Nanobody mutants against a Lentzea CATRA-associated small protein

The surface covered by the nanobody was a mostly helical, highly charged face of the CATRA-Associated Small Protein domain-containing protein from Lentzea. All structures and binding changes described here were computational predictions, not experimental observations.

Target sequence: MVTIDPELVRDVAEKIQWFVDGRRTPNVWQRFDSALTAVGAAHGANDAAAMEQVLYELELLSRRVAEKQGQESAEEPPPKVRDRANELVHTLLPDDEQDE

Starting nanobody (VHH) sequence: EVQLVESGGGLVEAGGSLRLSCVASGLIFGILSMAWFRQVPGQEREFVSHIRLFGTTTYYADSVKGRFTISRDNAKNAMYLQMNELKPDDTAVYYCAARSQSYRDYTNPEKYEFWGQGTQVTVSS

Folding the sequences together gives this model.
Amino acid sequence: MVTIDPELVRDVAEKIQWFVDGRRTPNVWQRFDSALTAVGAAHGANDAAAMEQVLYELELLSRRVAEKQGQESAEEPPPKVRDRANELVHTLLPDDEQDE
Amino acid sequence: EVQLVESGGGLVEAGGSLRLSCVASGLIFGILSMAWFRQVPGQEREFVSHIRLFGTTTYYADSVKGRFTISRDNAKNAMYLQMNELKPDDTAVYYCAARSQSYRDYTNPEKYEFWGQGTQVTVSS
């Protein structure tokens, strides 16, 4: 049973993927990691309002990252953050062609 | 500052095809969802198609489903609209639009932050 709009869930998953596909400052990774926790909680609770709020925060963060691209000491995602993000995306967007 | 530039419009006979392009500058294209709208003089802008960040999900107005295909190439900062089986009713100025919020009200032009200047498509019978 789906109670959160699938389009909202897909937007969140796509923003998560955008973050991990690039290099970001440690401060951005810290904020992103906190957002991942909030996404997991909102998803587990079927809380559409919380999911919308987290998407809003991710959008603001991504805009700030794009606007500051010439001022950053950017790094690849910390391995723990990458693992959490990838697992969460998989949970949010289950793949019918999933390989094991 | 984001700037969007459309191209590919023109005159075509009914049943023909055109491909519209929209090239973005000044912003990381990959954080934007994108759309095409069209407008006939004296009327409000009409939703045509929308594409999400990675091109995995696309949406179409009922009037163009099956005839138009939206796509994007993030490496080239470009979005496209392939228009097949064109009809005189498709005659309009076509606008490229972009927004950072991608999930709600994607058919509402007021939710889009950035707009191109438009390209004329004219379909003759």

Residues were numbered sequentially along each chain, without an antibody numbering scheme. Every mutation was made in the nanobody, and each mutant was compared with its parent, the best design up to that point. The starting design could not be placed reliably on the target.

After Leu27Asn, in CDR1, the predicted affinity for the target was lower. A hydrophobic side chain had become a polar amide, but neither version had a dependable pose from which to read a cause. Leu27 was kept.

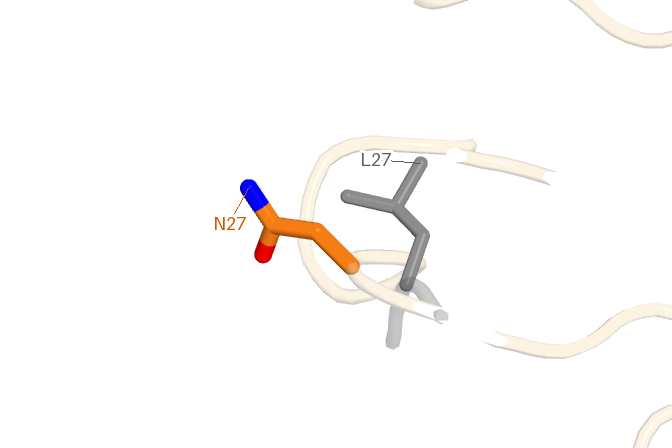
Leu27Asn, with the old binder laid onto the new pose and no target residue near enough to draw; close-ups show old side chains in gray, new ones in orange and target residues in blue. Here and below, any dashes link polar atoms that lie close in one sampled model; a bond that most other predictions lack is treated as absent in the text.

Modeling suggested that, upon Arg52Asn in CDR2, the binder lost affinity. The mutation removed a long, positively charged side chain, which might have mattered against an acid-rich target, although the binding mode remained uncertain. It was dropped.

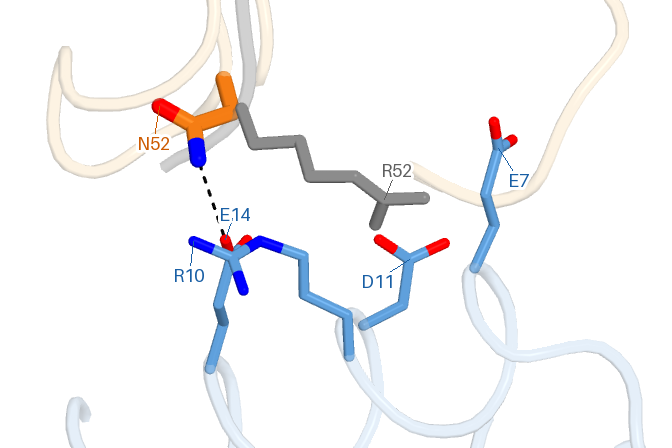
Arg52Asn with target Glu7, Arg10, Asp11 and Glu14.

Computed against the parent, Arg52Leu/Leu53Tyr was negative for binding. CDR2 lost the same charge and gained an aromatic ring next door. With no reliable pose and two simultaneous changes, neither could be blamed alone, and neither was kept.

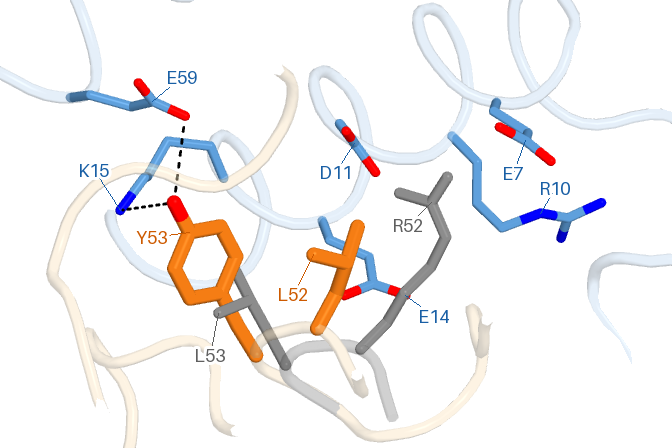
Arg52Leu/Leu53Tyr with target Glu7, Arg10, Asp11, Glu14, Lys15 and Glu59.

Tyr59Asp, also in CDR2, gave a binder predicted to be looser than the parent. The pose stayed unresolved, so repulsion between the new carboxylate and the target's acids was only a possible explanation. The parent stood.

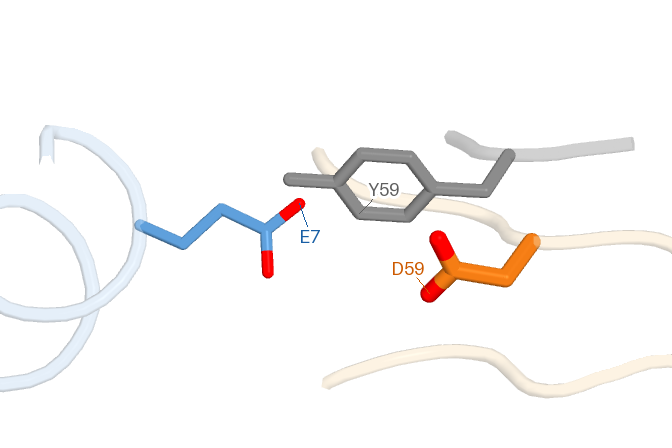
Tyr59Asp with target Glu7.

The Ile31Arg mutant had weaker modeled binding than the parent. It put a flexible cation in place of a branched hydrophobe in CDR1, and no trustworthy contacts were available to explain the result. Ile31 stayed.

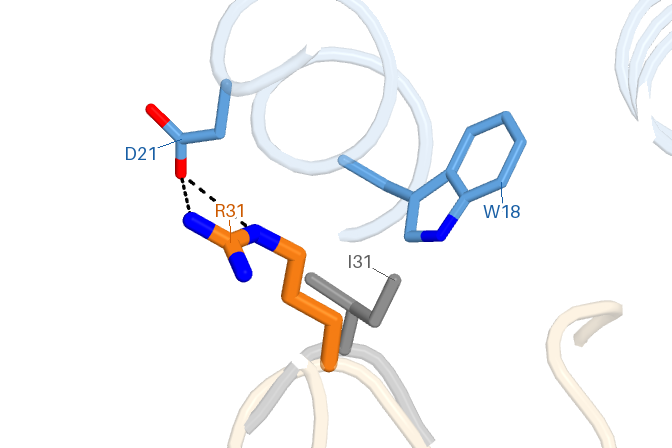
Ile31Arg with target Trp18 and Asp21, the old binder laid onto the new pose.

The computed verdict on Ile28His/Glu113Ile was reduced binding. CDR1 traded a hydrophobe for a polar ring, while CDR3 traded an acid for a hydrophobe. The placement was again uncertain, the two effects could not be separated, and the pair was discarded.

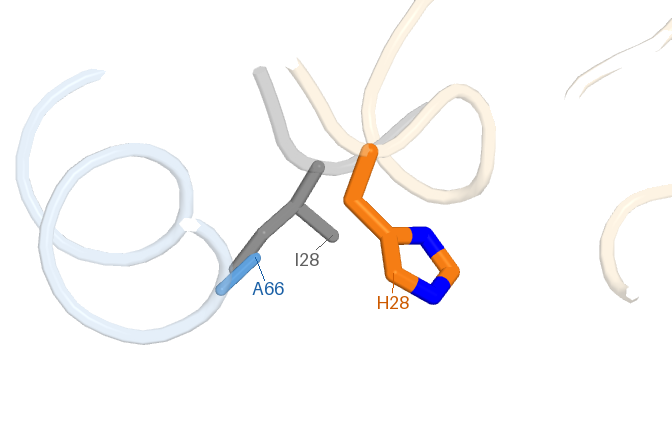
Ile28His with target Ala66, the old binder laid onto the new pose.

After Arg52Ala, the predicted affinity fell. Cutting this CDR2 side chain back to a methyl group did not settle the pose. Since asparagine had also fared poorly, the arginine's charge or reach seemed useful, and it was retained.

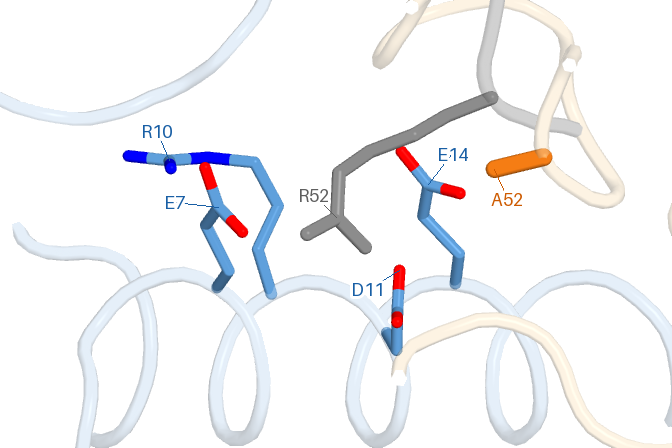
Arg52Ala with target Glu7, Arg10, Asp11 and Glu14.

Modeling suggested that Ser33Gln/Tyr59Arg brought a large gain in affinity. A well-defined pose now appeared. In CDR1, Gln33 hydrogen-bonded to target Asp11, and in CDR2, Arg59 formed a salt bridge with target Glu7, despite lying near the like-charged target Arg10. A longer hydrogen-bond donor and a cation plausibly suited these helical acids, although this mutant could not apportion the credit. It became the parent.

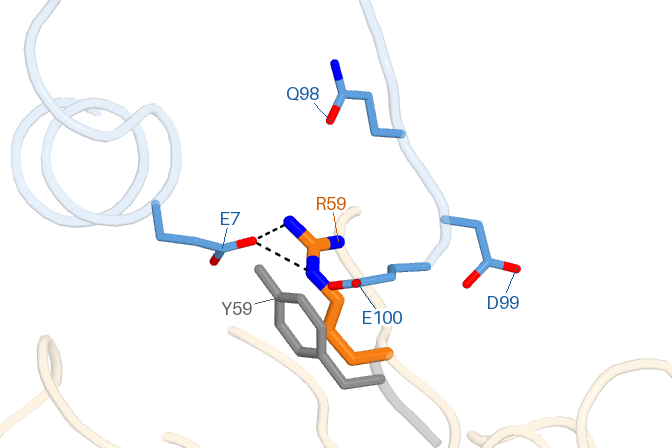
Tyr59Arg with target Glu7, Gln98, Asp99 and Glu100.

Computed against this new parent, Arg59Thr/Tyr103Asp was strongly negative for binding. Arg59 had paired with target Glu7, and Tyr103 in CDR3 had rested against target Leu8, Glu52 and Leu55; the mutant could no longer be placed reliably. Losing the salt bridge, losing the ring and adding an acid near target acids could each have contributed. Both mutations were dropped.

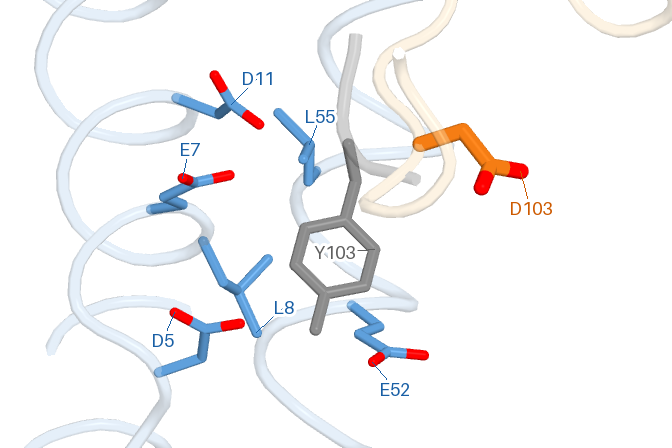
Tyr103Asp with target Asp5, Glu7, Leu8, Asp11, Glu52 and Leu55.

Thr56Asn, in CDR2, gave a binder predicted to be about as tight as the parent. The threonine had only grazed target Glu14, and the asparagine made similarly faint contact with target Glu14 and Glu100. This suggested a peripheral position with little to contribute. Thr56 remained.

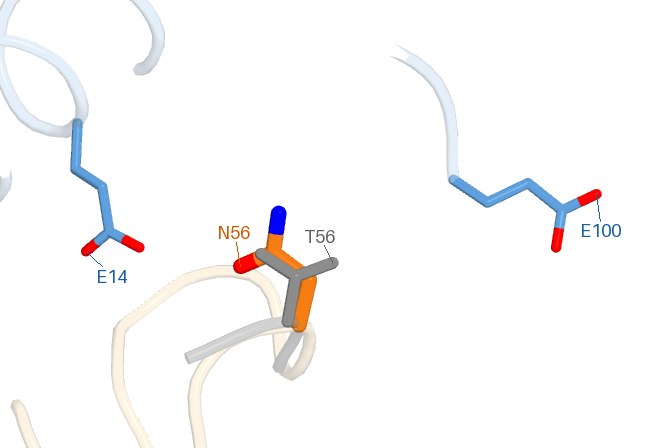
Thr56Asn with target Glu14 and Glu100.

The neighboring Thr57Ser mutant showed stronger modeled binding than the parent. Thr57 had packed against target Arg10, whereas the serine only brushed target Arg10 and Glu14. Lighter contact did not itself explain the gain, though removing a methyl group may have eased crowding. Ser57 was carried forward.

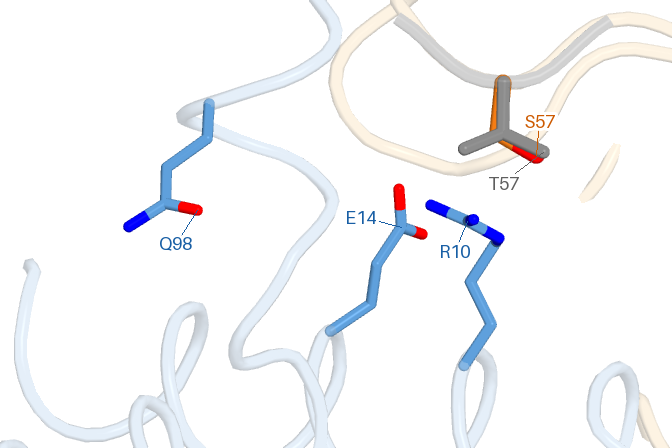
Thr57Ser with target Arg10, Glu14 and Gln98.

The computed verdict on Ser102Asn/Arg104Ala, both in CDR3, was greatly reduced binding. Ser102 had lain against target Asp11 and hydrogen-bonded to target Glu59 through both backbone and side chain, while Arg104 had formed a salt bridge with target Glu52. The mutant had no dependable pose. Either a bulkier residue at 102 or the missing charge at 104 might have been responsible, and the parent was kept.

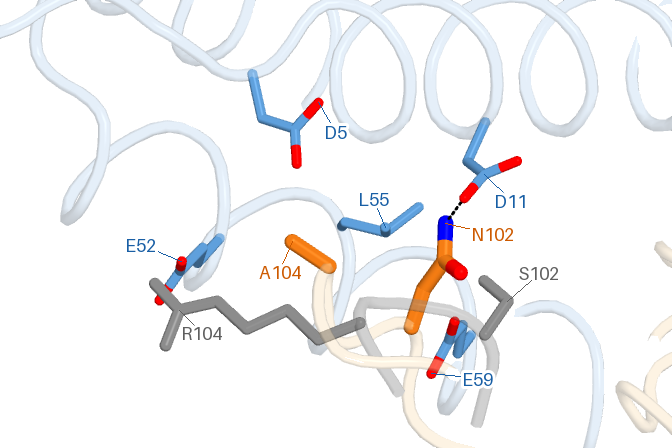
Ser102Asn/Arg104Ala with target Asp5, Asp11, Glu52, Leu55 and Glu59.

After Ser100Ile, in CDR3, the predicted affinity was much lower. The serine had hydrogen-bonded to target Arg63; the isoleucine merely packed against it and made a backbone hydrogen bond to target Lys15. Elsewhere, binder Ile31 shifted from target Arg63 to Lys15, and hydrogen bonds from binder Gln33 to target Asp11 and from the binder Leu53 backbone to target Glu14 disappeared. New contacts, including a salt bridge from binder Arg52 to target Glu14, evidently did not compensate. The bulky side chain appeared to disturb the wider fit, so Ser100 stayed.

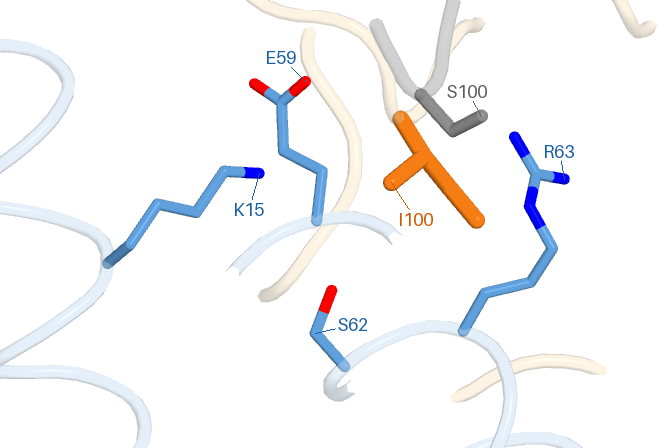
Ser100Ile with target Lys15, Glu59, Ser62 and Arg63.

Modeling suggested that, upon Leu53Ile in CDR2, the binder gained affinity. Both isomers packed against target Trp18, but the leucine's backbone hydrogen bond to target Glu14 was absent with isoleucine. The contacts therefore did not account for the improvement; the β-branched side chain may simply have fitted the indole better. This mutant became the parent.

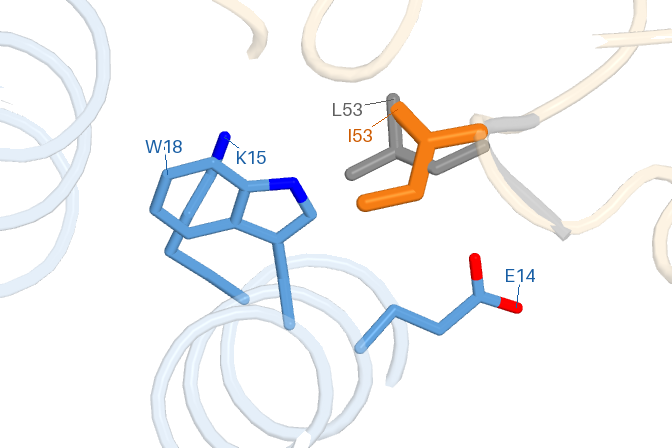
Leu53Ile with target Glu14, Lys15 and Trp18.

Computed against that parent, the CDR2 reversion Arg59Tyr was negative for binding. Tyrosine packed against and hydrogen-bonded to target Glu7, replacing the salt bridge. Binder Tyr106 lost its contact with that glutamate, while binder Arg104 gained packing on target Leu8 and a salt bridge with target Asp11. This single change supported a contribution from Arg59 itself, whose pairing with Glu7 apparently outweighed its proximity to target Arg10. The arginine was kept.

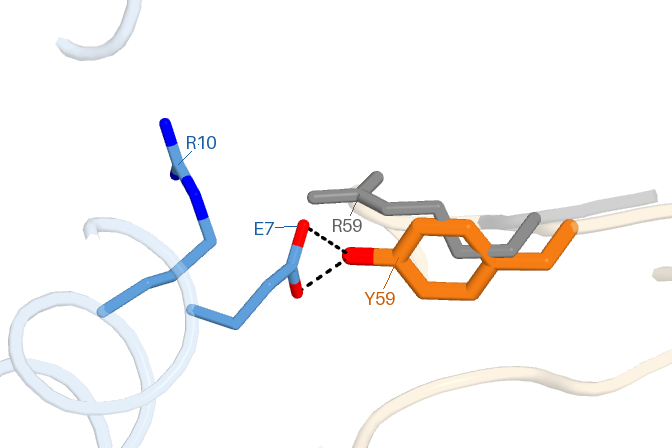
Arg59Tyr with target Glu7 and Arg10.

Arg52Ser gave a binder predicted to be looser than the parent. From CDR2, the arginine had formed salt bridges with target Glu7 and Asp11, hydrogen-bonded to the Glu7 backbone, and packed against target Glu14 and the like-charged Arg10. Serine offered only a hydrogen bond to Glu14. Binder Gln33 and Ser102 also lost their contacts with target Asp11, although binder Ile31 and Ile53 picked up others. As with the earlier replacements, a shorter, neutral residue seemed unable to do the arginine's job, and Arg52 stayed.

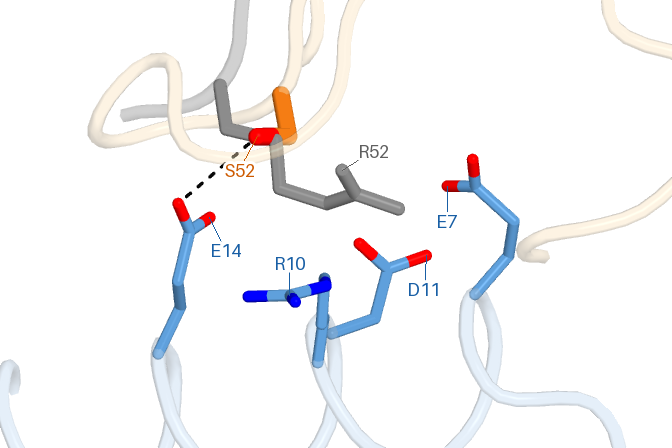
Arg52Ser with target Glu7, Arg10, Asp11 and Glu14.

The best design overall was Ser33Gln/Leu53Ile/Thr57Ser/Tyr59Arg, which had a confidently modeled interface and far better predicted binding than the start.

Its sequence: EVQLVESGGGLVEAGGSLRLSCVASGLIFGILQMAWFRQVPGQEREFVSHIRIFGTSTRYADSVKGRFTISRDNAKNAMYLQMNELKPDDTAVYYCAARSQSYRDYTNPEKYEFWGQGTQVTVSS

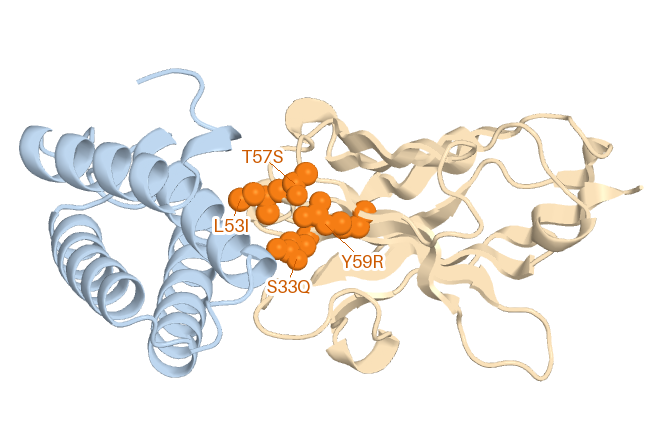
The whole final complex, with the target in pale blue, the binder in pale orange and side chains that differ from the start as orange spheres.

Overall, the predictions favored long cations and hydrogen-bond donors facing target Glu7 and Asp11: arginine at binder positions 52 and 59, accompanied by Gln33, which was never tested alone. They favored hydrophobic side chains around target Trp18, supplied by binder Ile31, Ile53 and Phe54, and a small serine at binder position 57. Binder Ile28 extended the packing to target Ala66 and Glu67.

In CDR3, the favored design used small hydroxyl side chains, Ser100 for target Arg63 and Ser102 for target Glu59, with binder Glu113 also pairing with Arg63. The evidence for keeping binder Ser102, Tyr103, Arg104, Glu113 and Ile28 came only from double mutants. The changes to avoid, by these predictions, were neutral replacements for Arg52, aspartate or tyrosine at 59, asparagine at 27, arginine at 31 and, among single mutations, above all a bulky hydrophobe at 100.